# Antibody substitutions against a Marinomonas cupredoxin-like protein

A loop tyrosine, met by several antibody side chains at once, is the landmark of this site on the EfeO-type cupredoxin-like domain-containing protein from Marinomonas. The binder is an antibody Fv with a heavy and a light chain. Nothing here has been assayed: every structure and every effect on binding is a model's prediction.

Target sequence: MPLRNLLLAILFSSACLPAYAERLVLQLTLTPTGFSPKQLTVPANKRIQIKLVNKTQQVAELESYDMKFEKIAVPNGDISVFTGPLKAGKYTFFNDYSDHVTGTVIVKKP

Starting design: VH: EVQLVQSGAEVKKPGESLKISCKGSGYIYEDDKIAWVRQMPGKGLEWMGMIILFVSSSRYSPSFQGQVTISADKSITTAYLQWSSLKASDTAMYYCARTAKDGASYLHYWGQGTLVTVSS VL: DIVMTQTPLSSPVTLGQPASISCRSSQSLQISEEDNRLSWLQQRPGQPPRLLIYKASDRASGVPDRFSGSGAGTDFTLKISRVEAEDVGVYYCMQNRYSPYTFGGGTKVEIK

Computed backbone of the complex, before any changes:
Amino acid sequence: MPLRNLLLAILFSSACLPAYAERLVLQLTLTPTGFSPKQLTVPANKRIQIKLVNKTQQVAELESYDMKFEKIAVPNGDISVFTGPLKAGKYTFFNDYSDHVTGTVIVKKP
Amino acid sequence: EVQLVQSGAEVKKPGESLKISCKGSGYIYEDDKIAWVRQMPGKGLEWMGMIILFVSSSRYSPSFQGQVTISADKSITTAYLQWSSLKASDTAMYYCARTAKDGASYLHYWGQGTLVTVSS
Amino acid sequence: DIVMTQTPLSSPVTLGQPASISCRSSQSLQISEEDNRLSWLQQRPGQPPRLLIYKASDRASGVPDRFSGSGAGTDFTLKISRVEAEDVGVYYCMQNRYSPYTFGGGTKVEIK
Repeated sequence: MPLRNLLLAILFSSACLPAYAERLVLQLTLTPTGFSPKQLTVPANKRIQIKLVNKTQQVAELESYDMKFEKIAVPNGDISVFTGPLKAGKYTFFNDYSDHVTGTVIVKKP
Repeated sequence: EVQLVQSGAEVKKPGESLKISCKGSGYIYEDDKIAWVRQMPGKGLEWMGMIILFVSSSRYSPSFQGQVTISADKSITTAYLQWSSLKASDTAMYYCARTAKDGASYLHYWGQGTLVTVSS
Repeated sequence: DIVMTQTPLSSPVTLGQPASISCRSSQSLQISEEDNRLSWLQQRPGQPPRLLIYKASDRASGVPDRFSGSGAGTDFTLKISRVEAEDVGVYYCMQNRYSPYTFGGGTKVEIK
């Protein structure tokens, strides 16, 4: 019986493979003075999740044309946007609501 | 075929309240904004503020903060501009304008205007 | 507040001749290399404003190609290559980079 239980444990373990092991998660905060950090640095050719916390009392809109995302963050709310894989280069994001503060993602060569 | 239809012209006395409307058509997108723009007789354009329809969140020009209320009823795709106490200096044409779906063209669609006349 | 300065205030032109309208902002309107938060509006007599140009140089749908926008940062230009009778009206630049959003004082285009 122990060998059959071991095979079941192996099969069960294989069915629980982690999804999306290569996704990078970046933290971003919006304050009244702008994004913190203003620059995020990542390696090339990775899937990217940017988690934004809106620490202002105003609605924000996290947007990027060259990374192709756009999402509303309510006051004190959390959002995620997804992009990549990206080639090496400089990419711009901004708050498209009222004051249009900006930030960048620097994608390094592998 | 996006249309913005504003409520009709108003003739009011100082001290009276007023609420004018701007009814849009079509689906409300997450970044959909309606702005209010004032044009005093013979003058240029002034941005009064805007509302994000999806979350009913308003922002005002400092010149109009506390002077007007911008609100919406998204169940009927309608934005409002409201005064609690009109002044003669509020006599103007009031336009609403709406962003395009892509969000890149601000004030893309315009209403026909609502003339507000405030006189004793 | 961002001050938007338009010149000239009035532009009388002969039919078929070019017109050029300048707009200067007190601060940069550039968010990125390709994104300047500057629009041009046309207001014909007795009509609501109409969007002509957004992002400094992008023509709105249905706007004739005789209208072109250029510039970046603080200096912007609207050109009408050949003015037609229907182009009579007041032209406004508008910035939407910084709240409160602000308009230029307007330029009246008329046929002489």

Numbering runs sequentially along each chain rather than by an antibody scheme. Binder residues are marked heavy or light, and all others belong to the target. Initially, the heavy chain covers the tyrosine, Tyr97, along with Val59, Ile72 and the acidic Glu61 and Glu70. The light chain faces Tyr65, Phe94 and the loop from Asp96 to His100. Each candidate is compared with its parent, the best design so far.

Candidate 1. Against the parent, heavy Ile52Leu with light Asp35Leu is predicted to make a better binder. In CDR-H2, heavy Leu52 keeps Ile72 and Tyr97 but lets go of Val59. In CDR-L1, light Leu35 stays on Tyr65 and also reaches Phe94, aromatic neighbours that plausibly suit leucine better than a carboxylate. Neither substitution can take sole credit, and both carry forward.

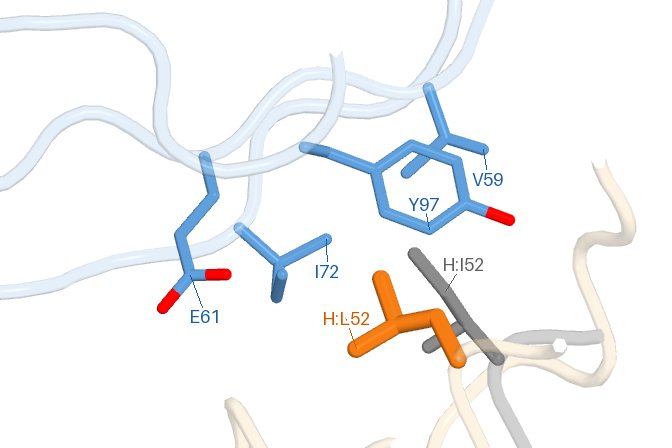
Heavy Ile52Leu, with the old side chain gray, the new one orange, and target Val59, Glu61, Ile72 and Tyr97 blue. These views use one predicted model apiece and draw its polar contacts as dashes; the discussion ignores those that don't recur across predictions.

Candidate 2. With heavy Ser57Phe, the complex is expected to be less stable. The CDR-H2 serine rests against Val59 and Tyr97, and its backbone hydrogen-bonds to Tyr97. Phenylalanine retains only Val59, while heavy Val55 loses Val59 and heavy Arg59 loses its hydrogen bond to Gln58. The ring seems too bulky for this corner, and the parent stays.

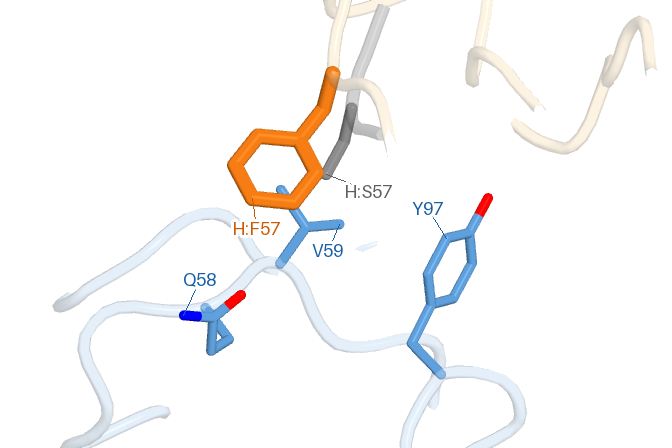
Heavy Ser57Phe beside target Gln58, Val59 and Tyr97.

Candidate 3. In the model, light Tyr101Arg seems to disfavor complex formation relative to the parent. This CDR-L3 tyrosine only grazes Asp96, Ser98 and His100, and arginine merely brushes Asp96 without forming a salt bridge. Heavy Ser105 gains a hydrogen bond to Asp96, but other heavy-chain contacts with Gln58, Lys71 and Tyr97 disappear, so the cost may be indirect. The substitution is dropped.

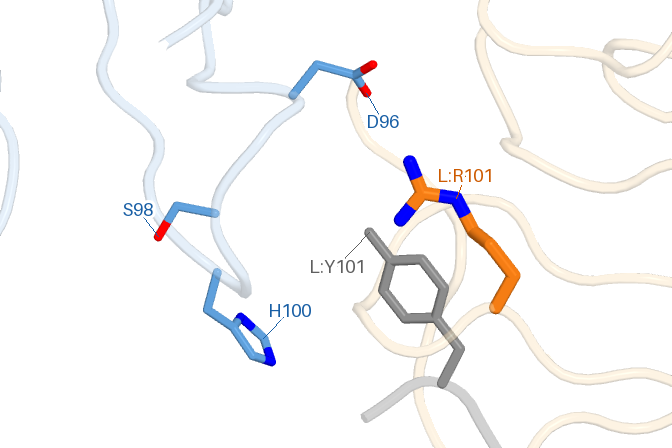
Light Tyr101Arg with target Asp96, Ser98 and His100.

Candidate 4. In the variant carrying light Lys55Phe and light Arg97Leu, predicted recognition of the target is poorer. In the parent, light Lys55 in CDR-L2 skims Tyr65, and light Arg97 in CDR-L3 hydrogen-bonds to His100 through its backbone. The model cannot place this candidate reliably, so contacts do not explain the decline. The parent stands.

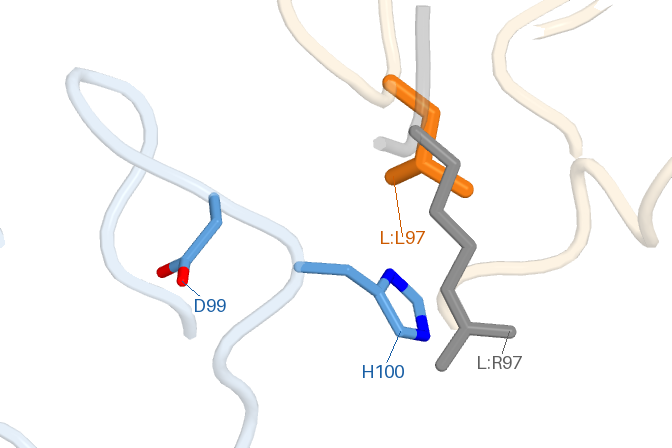
Light Arg97Leu near target Asp99 and His100.

Candidate 5. Heavy Phe54Tyr with heavy Ser58Ala gives a binder computed to be roughly on par with the parent. Neither ring at heavy position 54 holds a lasting contact, and serine and alanine alike sit at the fringe of Tyr97. Heavy Ser57 loses its packing against Tyr97 without evident cost. These CDR-H2 changes appear tolerated but are not kept.

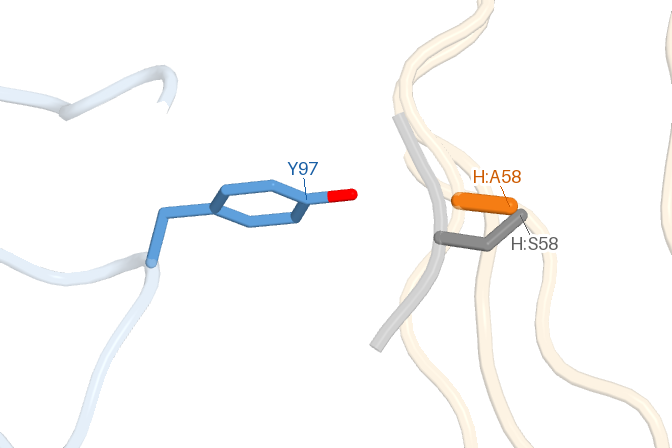
Heavy Ser58Ala next to target Tyr97.

Candidate 6. In silico, light Ser32Leu with light Arg37Val should lower affinity. In the parent's CDR-L1, light Ser32 lies against Thr92, while light Arg37 forms a salt bridge with Asp96 and hydrogen-bonds to Tyr65 and His100. Valine cannot supply those side-chain bonds, and leucine needs more room than serine. Without a dependable pose, however, neither can be singled out, and both are set aside.

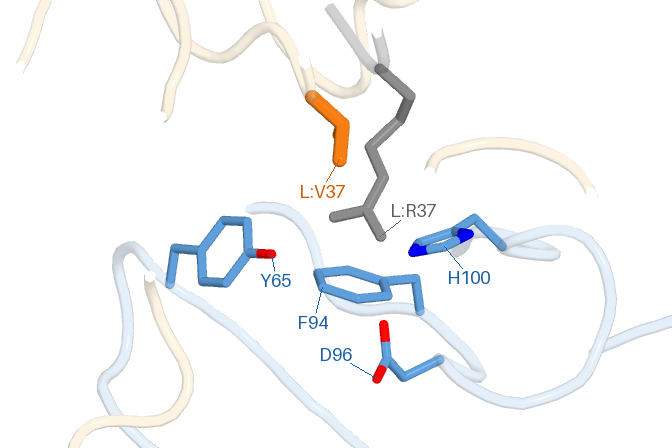
Light Arg37Val among target Tyr65, Phe94, Asp96 and His100.

Candidate 7. Light Ser99Thr is predicted to leave binding about unchanged from the parent. Both versions of this CDR-L3 residue hydrogen-bond to Asp99 through the backbone, which probably explains why an extra methyl group matters little. Serine stays.

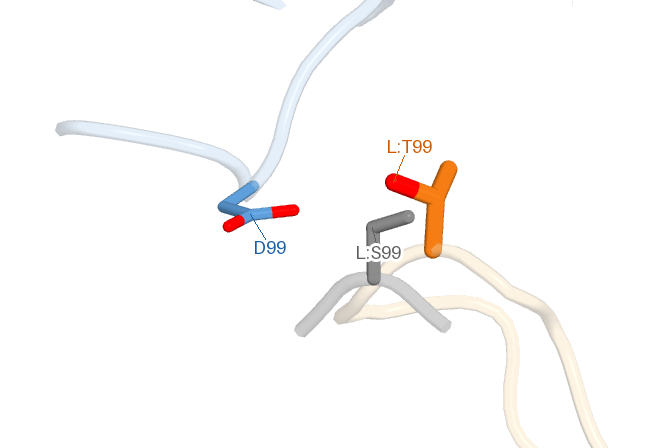
Light Ser99Thr beside target Asp99.

Candidate 8. If the binder acquires heavy Ser57Asp and heavy Arg59Lys, the modelled complex becomes more stable. Heavy Asp57 preserves the serine's contacts and adds a side-chain hydrogen bond to Tyr97. Heavy Lys59 still bonds to Gln58 and lies against Tyr97, gaining contact with Ser98 but giving up arginine's bonds to the target backbone. Heavy Phe54 also meets Ile72. A compact hydrogen-bond acceptor beside Tyr97 may help, though the gain belongs to the pair, and both carry forward.

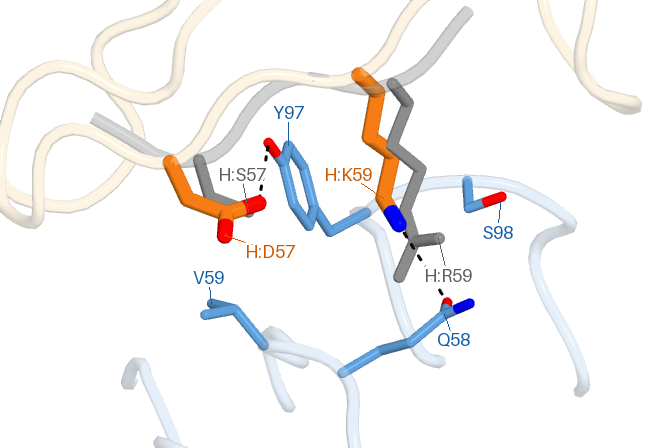
Heavy Ser57Asp and heavy Arg59Lys with target Gln58, Val59, Tyr97 and Ser98.

Candidate 9. Heavy Lys33His with light Asn96Tyr appears, by computation, to strongly disfavor complex formation. Heavy Lys33 in CDR-H1 forms salt bridges with Glu61 and Asp96 and leans on Tyr97, while the backbone of light Asn96 in CDR-L3 bonds to His100. Histidine, shorter and mostly neutral, would be a poor stand-in for that lysine. This remains an inference, because the substitutions arrive together and the new pose is uncertain. Neither is kept.

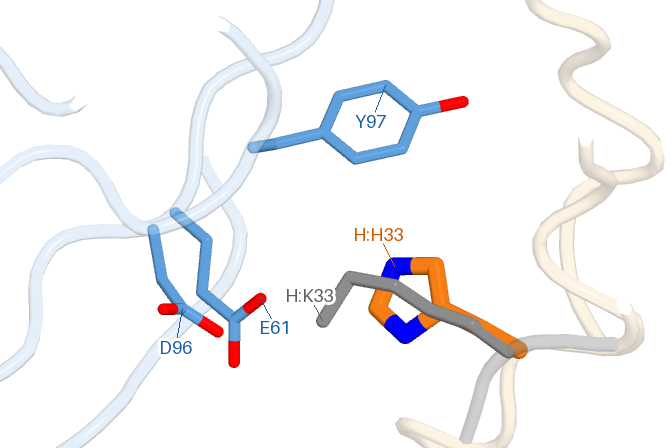
Heavy Lys33His, laid onto the parent's pose, with target Glu61, Asp96 and Tyr97.

Candidate 10. With light Arg37Val and light Asn96Tyr, modelled recognition is about equal to the parent's. Light Val37 loses the arginine's links to Tyr65, Asp96 and His100, whereas light Tyr96 keeps the backbone bond to His100. The contacts do not explain why the loss costs so little. Suspicion shifts toward light Ser32Leu in candidate 6 and heavy Lys33His in candidate 9, although the present substitutions could be offsetting each other. The parent remains.

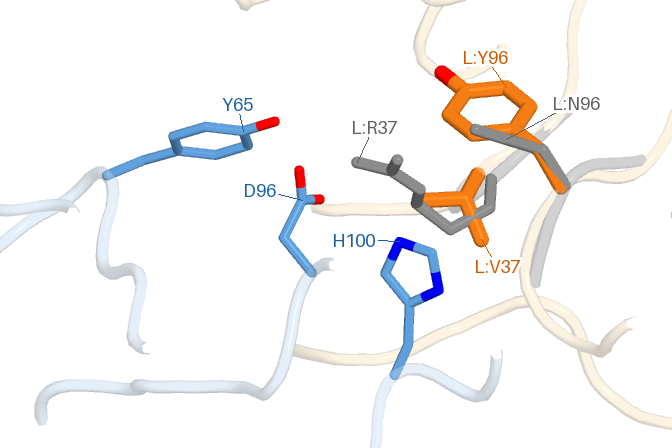
Light Arg37Val and light Asn96Tyr with target Tyr65, Asp96 and His100.

Candidate 11. In silico, heavy Asp31Gly should raise affinity by a large margin. The CDR-H1 aspartate sits close to Glu61, Glu63, Glu70 and Asp96, all negative like itself. Glycine removes that charge and hydrogen-bonds to Glu70 through its backbone. Heavy Glu30 now settles against Glu70 and heavy Ala104 against Tyr65, although light Ile31 leaves Thr102 and light Leu35 leaves Phe94. Relief of repulsion is the likely cause, perhaps helped by glycine's small size. This candidate becomes the parent.

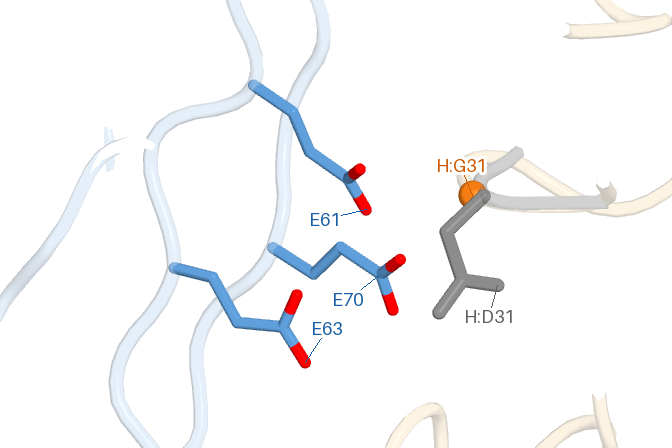
Heavy Asp31Gly facing target Glu61, Glu63 and Glu70.

Candidate 12. Heavy Gly103Asn with light Tyr101Leu is predicted to leave the binder much as it is. In CDR-H3, the glycine's backbone bond to Tyr65 gives way to a glancing contact, and light Leu101 makes no persistent contact. Heavy Lys59 gains a bond to the backbone of Tyr97, which may compensate. Light position 101 thus seems able to do without its ring, suggesting that arginine itself is the trouble in candidate 3. Neither substitution is adopted.

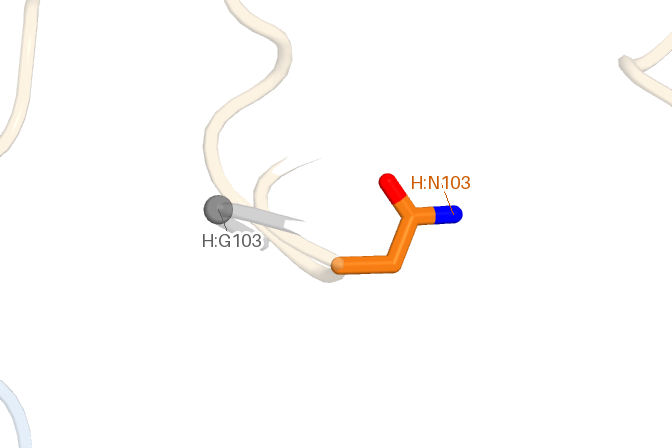
Heavy Gly103Asn, with the parent laid onto the candidate's pose and no target residue near enough to draw.

Candidate 13. Given heavy Gly31Pro and light Tyr98Asp, the complex is expected to be less stable. Proline touches Glu70 but loses the backbone bond, consistent with its lack of an amide hydrogen. In CDR-L3, a ring resting on Asp99 becomes a negative charge beside it. Heavy Lys33 also loses its salt bridge to Asp96. Either substitution could be responsible, and the parent stays.

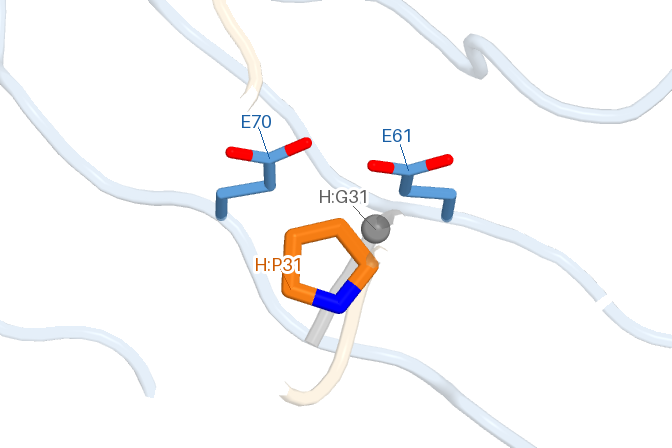
Heavy Gly31Pro near target Glu61 and Glu70.

Candidate 14. Relative to the parent, heavy Gly31Asn with heavy Asp57Ser seems to sharply disfavor the modelled complex. Asparagine still hydrogen-bonds to Glu70, and serine to Tyr97. Packing is lost, however, between heavy positions 33 and 57 and Tyr97, heavy Glu30 and Glu70, and heavy Ala104 and Tyr65. The Glu70 and Tyr65 losses also accompany proline, hinting that a side chain at heavy position 31 spoils the fit, but its share is not isolated. Both substitutions are discarded.

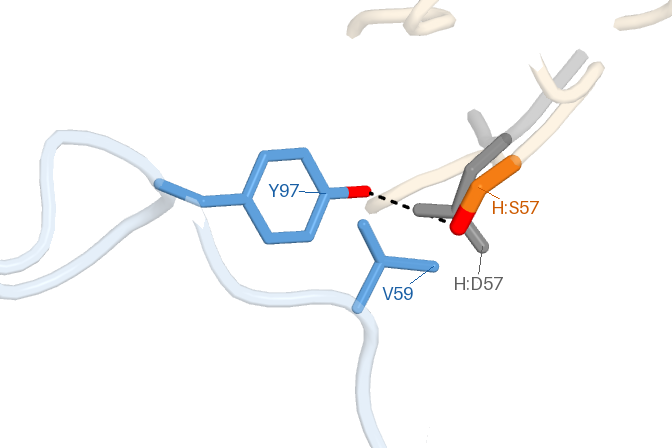
Heavy Asp57Ser beside target Val59 and Tyr97.

Candidate 15. Heavy Ile51Leu with heavy Lys59Phe yields a binder predicted to be far looser than the parent. Heavy Ile51 in CDR-H2 has no regular contact with the target, whereas heavy Lys59 offers Gln58 a hydrogen bond that a phenyl ring cannot. That loss is a plausible cause, but no trustworthy pose supports it, and an indirect effect of the leucine is possible. The parent is retained.

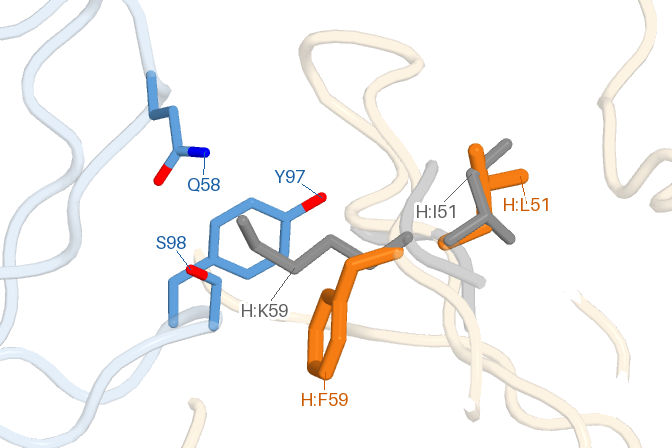
Heavy Lys59Phe and heavy Ile51Leu with target Gln58, Tyr97 and Ser98.

The best design overall is candidate 11, which carries heavy Asp31Gly, Ile52Leu, Ser57Asp and Arg59Lys, together with light Asp35Leu. It is predicted to bind far better than the start, and its interface is modelled with confidence.

Final design: VH: EVQLVQSGAEVKKPGESLKISCKGSGYIYEGDKIAWVRQMPGKGLEWMGMILLFVSDSKYSPSFQGQVTISADKSITTAYLQWSSLKASDTAMYYCARTAKDGASYLHYWGQGTLVTVSS VL: DIVMTQTPLSSPVTLGQPASISCRSSQSLQISEELNRLSWLQQRPGQPPRLLIYKASDRASGVPDRFSGSGAGTDFTLKISRVEAEDVGVYYCMQNRYSPYTFGGGTKVEIK

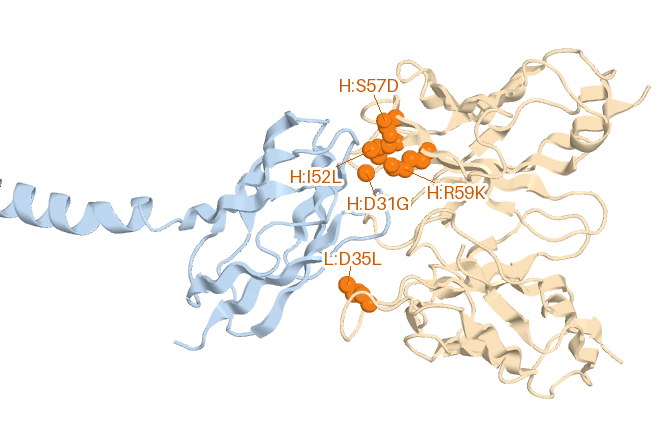
The whole final complex, with the target pale blue, the binder pale orange, and side chains that differ from the start as orange spheres.

Opposite the target's acidic patch, the predictions favor glycine at heavy position 31, the clearest single-substitution gain, and a lysine at heavy position 33 to pair with Glu61 and Asp96. Around Val59, Ile72 and Tyr97, they favor hydrophobic packing from heavy Met50, Leu52 and Val55, edged by a compact acceptor at heavy position 57 and a long hydrogen-bond donor at heavy position 59. On the light chain, the favored design sets aliphatic side chains at positions 31 and 35 against Phe94 and Tyr65, and holds His100 through the CDR-L3 backbone. Light Arg37 is well connected but may be replaceable.

The predictions argue against negative charge at heavy position 31, a bulky ring at heavy position 57 and arginine at light position 101. More tentatively, since the evidence comes from paired substitutions, they discourage replacing heavy Gly31, Lys33 or Lys59, enlarging light Ser32, or placing a carboxylate beside target Asp99.